# Recognition of ribosomal protein uL24 by a nanobody

The site considered here on uL24, a protein of the bacterial large ribosomal subunit, mixes nonpolar side chains with basic residues and polar groups along strands and loops. A nanobody faces the problem of covering the nonpolar surface while compensating any polar group that it takes out of water. All effects on binding described here, like the structures behind them, come from computational prediction rather than experiment.

Target sequence: MKVKKGDKVLVIKGRDRGKSGHVASADHQLGKVKVEGVNIHKRHQRRGGQNRQPGGIVEVVAAMPVESVMLICPSCNHPTRVGYHRIGEVKKRVCRVCKAIIEDVKK

Starting nanobody: EVQLVESGGGLVQPGGSLTLSCAASGFTISDAWMAWYRQAPGKKRELVAYIFGDRDTDYMKSVKGRFTISRDNAKNSVYLQMNSLRAEDTAVYYCAAFDVRYLETYWGQGTLVTVSS

A model of the two together, with the target as the first chain:
């Protein structure tokens, strides 16, 4: 998947178009991502179960289609399509605007 | 053919003001992520400000409160109002676009801004 956990992305489609944030999780099988501070939904949480929890309204970051986001290059800060470049036997992501390598970000 | 043509650069004293313009042709800026970048001698090109859609502008920390990005969709143009200019604002300023419909990036030729006594 072109975007990975920790990447900064720009939302290019949908209700949050124009917002940006860091990828909190990426689901390769579903083609979905969760972006911090983006696509926040309010959900009514009831008291429940064996252990009583406080009820009320909570905010959750909902998943969104990966095609609705574009990577923001950490080097040039430009939204970019991801290229790939072979360094030795390893394929690395490359910014197509500034040609810098886009390193994976660990959480 | 897509073109971004910057204008409005020049020599200005510290504390002065300047308005940069970027006229776009060959695409419609209303569907584009539009930005100003600058590059000072010996430094990497850096994002100064961007505008996307109706709701989202942002600025680099050192220019926030002094610079304003805006656009006029009818003239297919983007502007950078620069106030309270400082010597460190001296750079070549580039207009840039990311057209989200075609996933294409475009650059202008740059316009020089010199802030000096």
């Amino acid at each position: 998947m072109k975007v990975k956990k920790g990447d900064k992305v720009l939302v290019i489609k949908g209700r949050d178009r124009g917002k940006s944030g860091h990828v909190a999780s990426a689901d390769h099988q579903l083609g979905k991502v969760k972006v911090e501070g983006v696509n926040i939904h309010k959900r009514h949480q009831r008291r429940g179960g064996q252990n009583r929890q406080p009820g009320g309204i909570v905010e959750v970051v909902a998943a969104m289609p990966v095609e609705s986001v574009m990577l923001i290059c950490p080097s040039c800060n430009h939204p970019t399509r991801v290229g790939y470049h072979r360094i030795g036997e390893v394929k690395k992501r490359v910014c197509r605007v500034c040609k810098a390598i886009i390193e994976d970000v660990k959480k | 053919e897509v073109q971004l043509v910057e204008s409005g650069g020049g020599l200005v004293q510290p504390g002065g003001s300047l308005t940069l313009s970027c006229a776009a042709s060959g695409f419609t800026i209303s569907d584009a992520w539009m930005a100003w970048y600058r590059q000072a001698p010996g430094k990497k090109r850096e994002l100064v400000a961007y505008i996307f859609g109706d709701r989202d502008t942002d600025y680099m920390k050192s220019v926030k409160g002094r610079f304003t990005i805006s656009r006029d969709n009818a003239k297919n143009s983007v502007y950078l109002q620069m106030n309270s200019l400082r010597a460190e604002d001296t750079a070549v300023y580039y207009c840039a676009a990311f057209d989200v419909r075609y996933l294409e990036t475009y650059w202008g030729q740059g316009t020089l801004v010199t802030v000096s006594s």

Residues are numbered sequentially along each chain, not by an antibody scheme. Each variant is made from, and compared with, the incumbent: the best design so far, initially the starting nanobody.

## W33Y

Relative to the incumbent, W33Y weakens the predicted association. Trp33, in the binder's first binding loop (CDR1), rests against target Leu10, His78 and Pro79. The tyrosine variant has no reliable pose, perhaps because its smaller ring cannot span this patch.

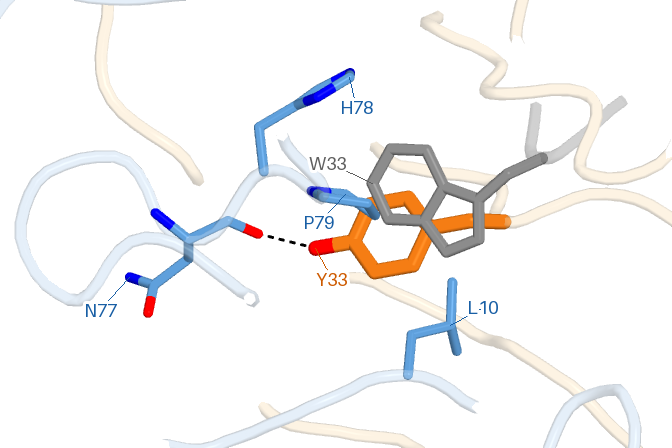
W33Y, with the old side chain gray, the new one orange, and target Leu10, Asn77, His78 and Pro79 blue. In every panel, a dashed line is a polar contact in that particular model; the text goes by what most predictions agree on, which may be fewer bonds.

## W33I+D56Q

With W33I+D56Q in place, modelled binding is weaker than for the incumbent. The changes remove the CDR1 indole and neutralize Asp56 of CDR2, which lies against target Gly18. Lost aromatic surface is a plausible cause, but the new geometry is uncertain and the two effects cannot be separated.

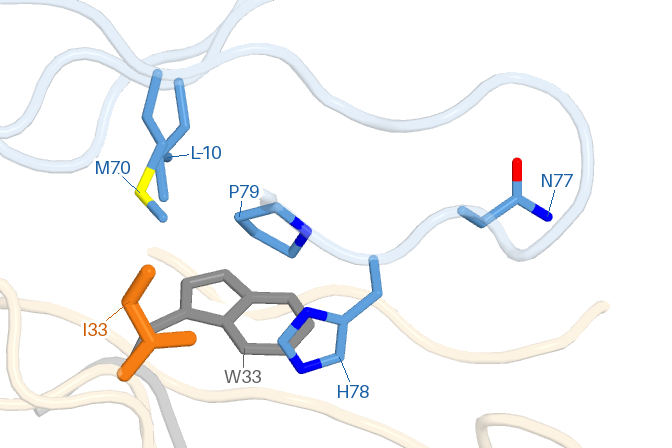
W33I with target Leu10, Met70, Asn77, His78 and Pro79.

## F52R

F52R pushes predicted binding downward. Phe52 of CDR2 contacts target Leu10, Ile12, Arg17 and Gly18. The variant cannot be placed with confidence, but arginine would bring positive charge to partly nonpolar surroundings that already include an arginine.

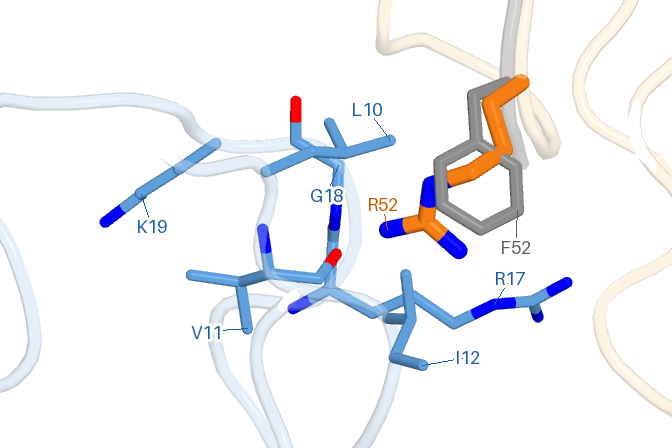
F52R laid onto the earlier design's pose, with target Leu10, Ile12, Arg17 and Gly18.

## F52W

F52W weakens the computed association relative to the incumbent. Tryptophan preserves the aromatic character that Phe52 presents to target Leu10 and Ile12, yet no dependable complex emerges. Its larger ring may be hard to accommodate here.

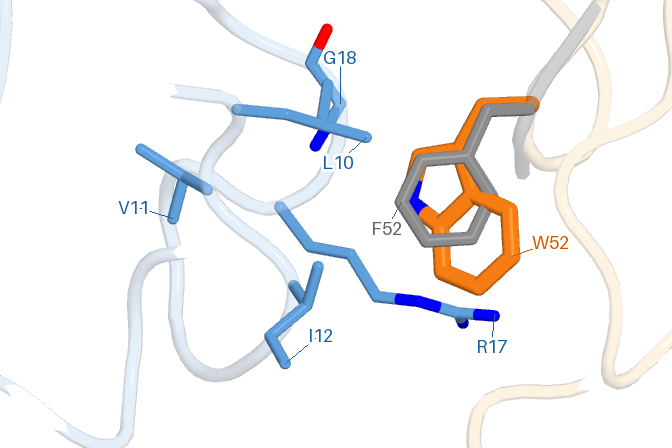
F52W laid onto the earlier design's pose, with target Leu10, Ile12, Arg17 and Gly18.

## L103R

With L103R in place, binding is predicted to be weaker. Leu103 of CDR3 lies against target Arg81, so the change would bring like charges together. Repulsion is only an inference, since the variant's position is unresolved.

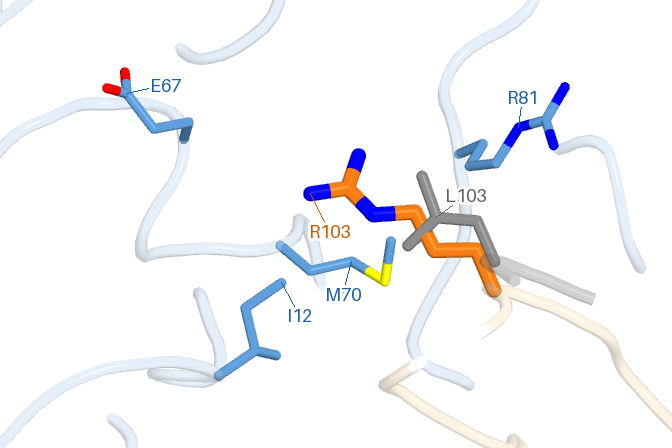
L103R with target Ile12, Glu67, Met70 and Arg81.

## Y50L

Y50L moves modelled binding downward. Tyr50 of CDR2 only grazes target Ser20, yet the leucine variant lacks a convincing pose. So slight a contact does not explain the loss.

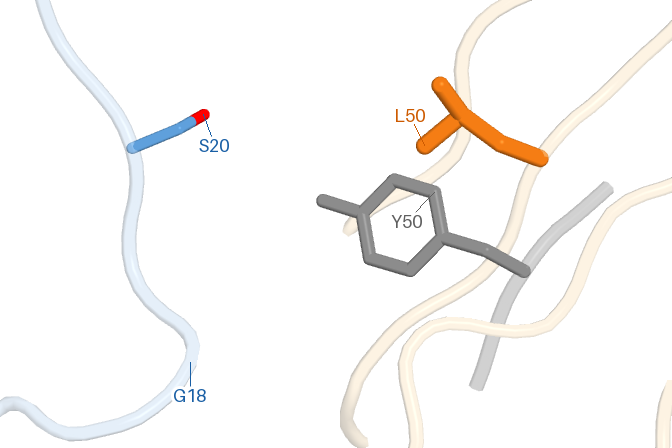
Y50L with target Gly18 and Ser20.

## V100T

Relative to the incumbent, V100T strengthens the predicted association. Both valine and threonine at this CDR3 position touch target Ile12. Threonine keeps the branched shape while exchanging a methyl for a hydroxyl, which may suit a partly wet environment, although no new hydrogen bond appears. V100T is carried forward.

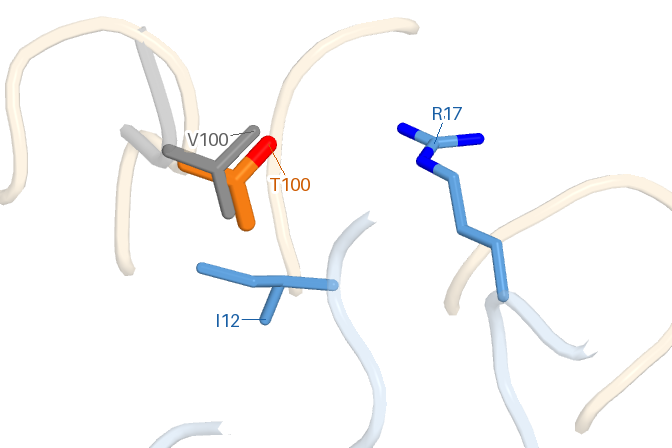
V100T with target Ile12 and Arg17.

## T105F

With T105F in place, computed binding is far weaker. Thr105 of CDR3 hydrogen-bonds to target His78 and sits against that residue and Val97. Phenylalanine removes the hydroxyl and adds bulk, either of which could account for the absence of a settled pose.

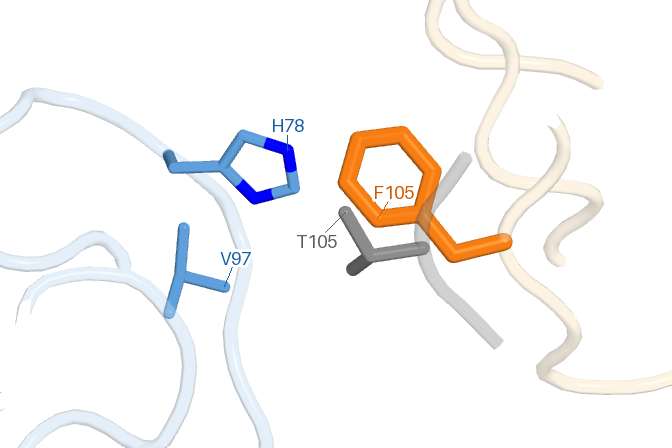
T105F with target His78 and Val97.

## Y50L on the V100T background

Y50L now pushes predicted binding sharply downward. Binder Tyr50 has no persistent target contact in this incumbent, and the leucine variant cannot be reliably positioned. The contacts again offer no explanation, though the ring might support neighboring binder side chains.

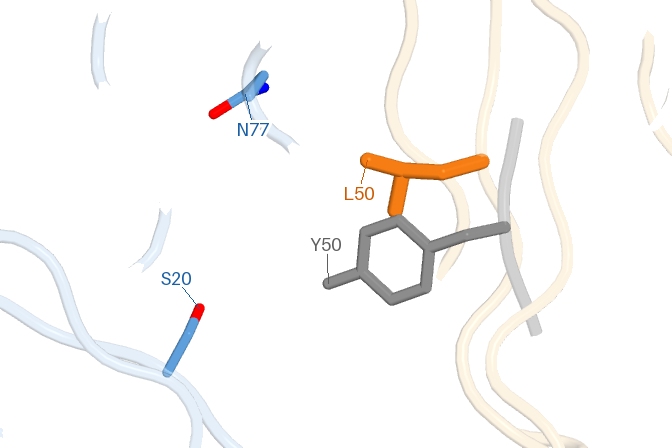
Y50L with target Ser20 and Asn77.

## F98D

F98D greatly weakens the modelled association. Phe98 of CDR3 covers target Met70 and Pro79, whereas the aspartate variant has no trustworthy arrangement. A short carboxylate is costly to strip of water and probably matches these nonpolar partners poorly.

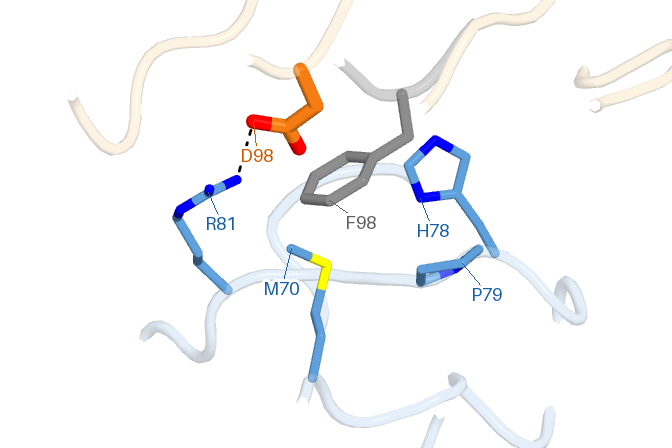
F98D with target Met70, His78, Pro79 and Arg81.

## W33Y on the V100T background

With W33Y in place, predicted binding is far weaker than for the incumbent. The packing of binder Trp33 against target Leu10, His78 and Pro79 again gives way to an uncertain complex. Losses on both backgrounds suggest that aromaticity alone cannot replace the indole.

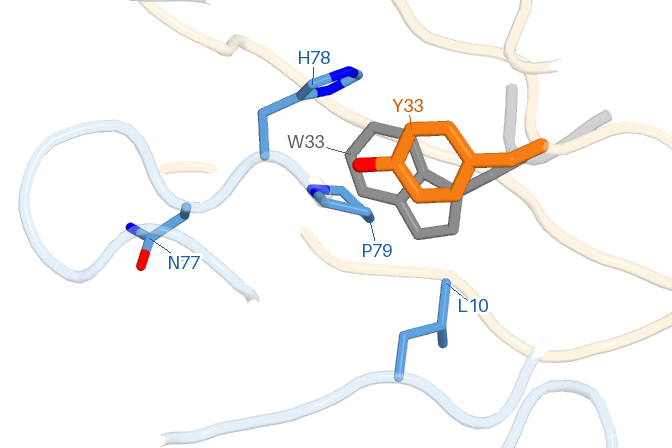
W33Y with target Leu10, Asn77, His78 and Pro79.

## D54N

D54N pushes computed binding upward. Neither residue at this CDR2 position touches the target consistently, so direct contacts do not explain the gain. Exchanging a carboxylate for an amide might alter the loop's preferred shape. D54N joins V100T in the incumbent.

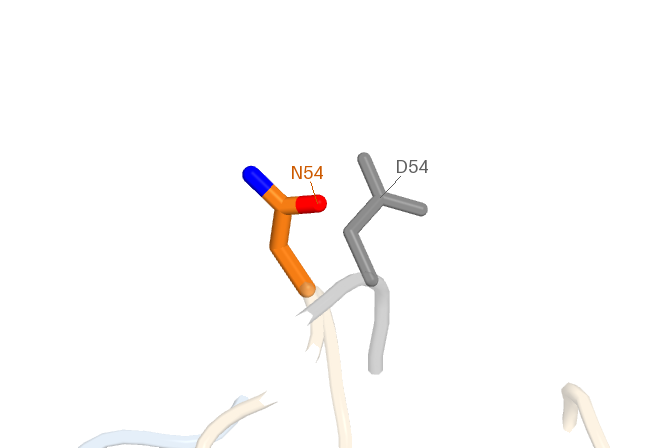
D54N, with no target residue close enough to be drawn.

## F52Y+T105R

Relative to the incumbent, F52Y+T105R greatly weakens the predicted association. One change adds a hydroxyl to the CDR2 ring beside target Leu10 and Ile12; the other replaces the CDR3 threonine bonded to target His78 with a long cation. No credible pose results, and either change could be responsible.

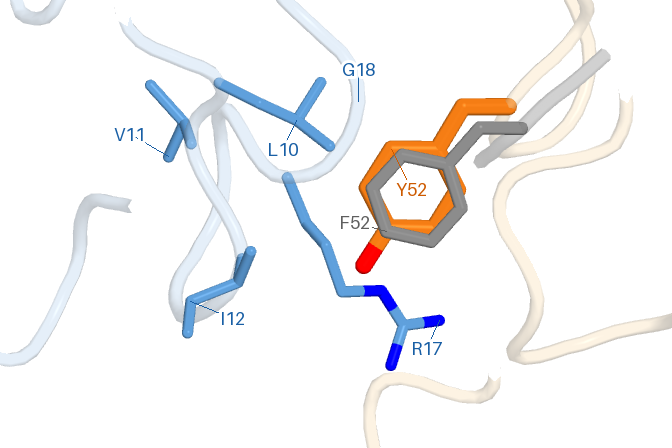
F52Y with target Leu10, Ile12, Arg17 and Gly18.

## T105N

With T105N in place, modelled binding is weaker. Binder Asn105 keeps a hydrogen bond to target His78 but loses threonine's packing against His78 and Val97. The position therefore appears to reward a close fit as well as a polar partner.

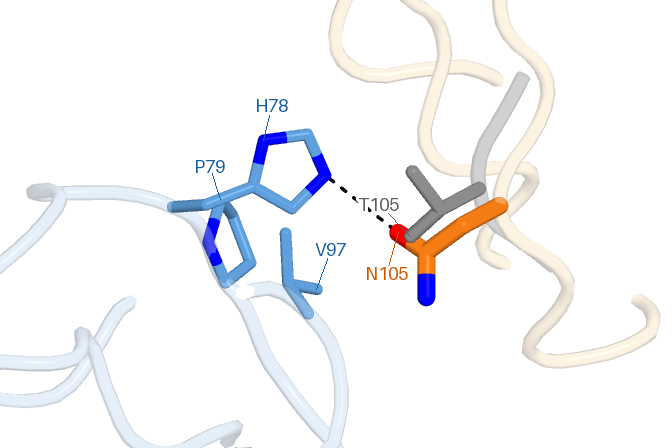
T105N with target His78, Pro79 and Val97.

## D56G+F98V

D56G+F98V lowers predicted binding. Binder Gly56 scarcely reaches target Gly18, where aspartate made a packing contact. Val98 meets target Met70 and His78, whereas phenylalanine met Met70 and Pro79. In the binder framework, Trp107 gains contact with target His78, and Tyr37 loses its hydrogen bond to the backbone of target Cys76. Smaller residues may fill the interface less well, but neither change is isolated.

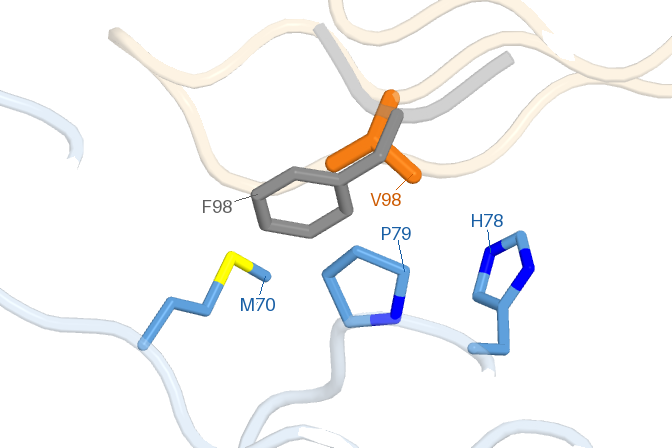
F98V with target Met70, His78 and Pro79.

## L103V

L103V greatly weakens the computed association. In the incumbent, binder Leu103 touches target Met70 and Arg81, and its backbone hydrogen-bonds to Arg81. The variant's pose is undetermined; valine, shorter and branched nearer the backbone, may lack the reach or shape for this arrangement.

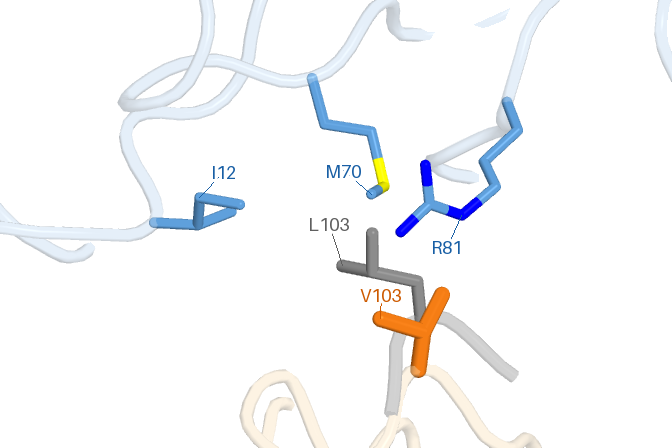
L103V with target Ile12, Met70 and Arg81.

## F52T+Y102R

With F52T+Y102R in place, predicted binding is far stronger than for the incumbent. Binder Thr52 retains contact with target Leu10, gives up Ile12, Arg17 and Gly18, and both touches and hydrogen-bonds to Ser20. Position 102 of CDR3 has no lasting target contact before or after.

The pose also shifts. Binder Asp31 gains packing against target Arg17, binder Trp33 a hydrogen bond to the backbone of target Asn77, and binder Tyr50 a hydrogen bond to target Lys8. Trp33 leaves target Leu10, and hydrogen bonds are lost from the binder's Ser30 backbone to target Arg17 and from binder Tyr37 to the target's Cys76 backbone.

A smaller, polar residue at 52 may permit this reseating, although a contribution from Arg102 cannot be excluded. Both changes are carried forward.

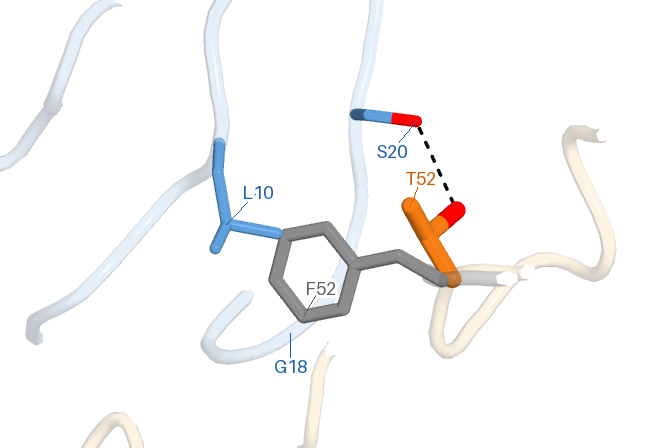
F52T, with the old binder laid onto the new pose, beside target Leu10, Gly18 and Ser20.

## F98H

F98H drives modelled binding steeply downward. Binder Phe98 now contacts target Leu10, Met70, His78 and Pro79, of which histidine retains only Met70 and Pro79. The smaller, more polar ring seems to cover this patch inadequately.

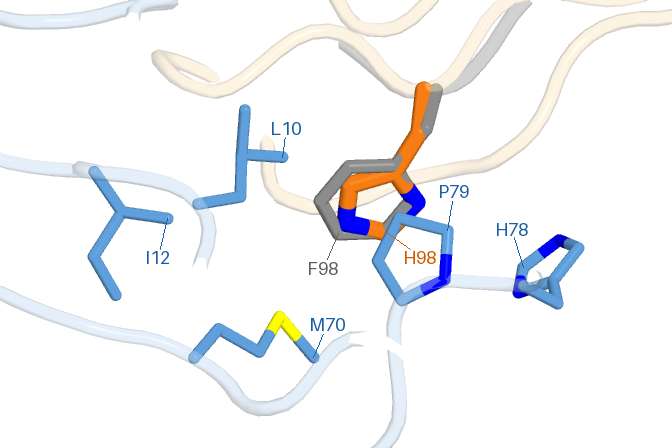
F98H with target Leu10, Met70, His78 and Pro79.

## T52L

Relative to the incumbent, T52L greatly weakens the predicted association. Leucine still touches target Ser20 but loses the hydrogen bond to it and the contact with Leu10. Binder Tyr50 also parts from target Ile72, and binder Asn54 loses its hydrogen bond to the Ser20 backbone. Threonine's compact shape and hydroxyl probably help seat the surrounding CDR2 residues.

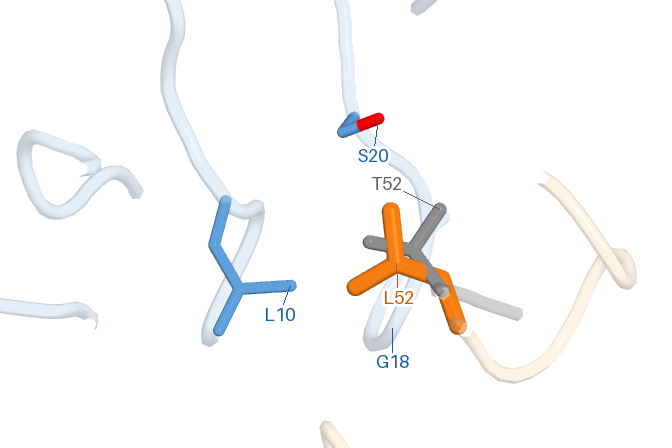
T52L with target Leu10, Gly18 and Ser20.

## F52T+D54N+V100T+Y102R

The best design of the series carries F52T+D54N+V100T+Y102R. It ranks far above the start in predicted binding, and its interface is modelled with confidence.

Final sequence: EVQLVESGGGLVQPGGSLTLSCAASGFTISDAWMAWYRQAPGKKRELVAYITGNRDTDYMKSVKGRFTISRDNAKNSVYLQMNSLRAEDTAVYYCAAFDTRRLETYWGQGTLVTVSS

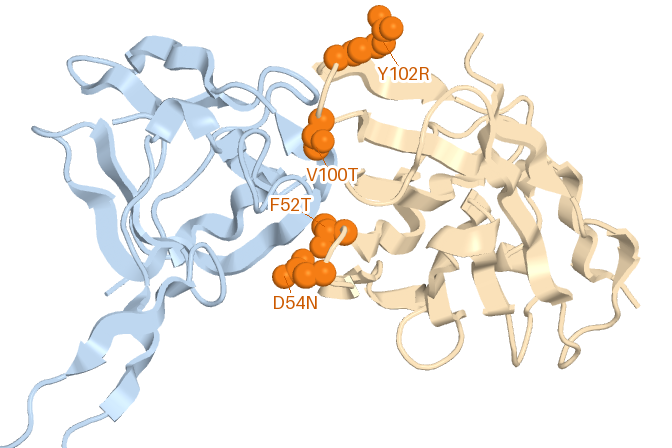
The whole final complex, with the target pale blue, the binder pale orange, and side chains that differ from the start as orange spheres.

## What this target wants from a binder

The predictions favor large aromatic side chains over the target's His78 and Pro79. Binder Trp33 lies there and bonds to the backbone of target Asn77, while binder Phe98 extends the coverage to target Leu10 and Met70. Leucine is preferred to valine or arginine at binder position 103, which meets target Ile12 in the final complex.

Around this core, the models favor compact polar residues that both pack and form hydrogen bonds. Binder Thr52 engages target Leu10 and Ser20, and binder Thr105 bonds to target His78. Binder Thr100 rests against target Leu10, Ile12 and Arg17, with a hydrogen bond from its backbone to Arg17. CDR2 completes the final polar network: Asn54 bonds to the backbone of target Ser20, Tyr50 bonds to target Lys8, and Asp56 forms a salt bridge with that lysine.

On the binder, the predictions argue against shrinking residues 33, 98 or 103, putting charge at 98 or 103, and placing bulky side chains at 52 or 105. They also favor keeping Tyr50, whose replacement by leucine is costly even in poses where it hardly meets the target.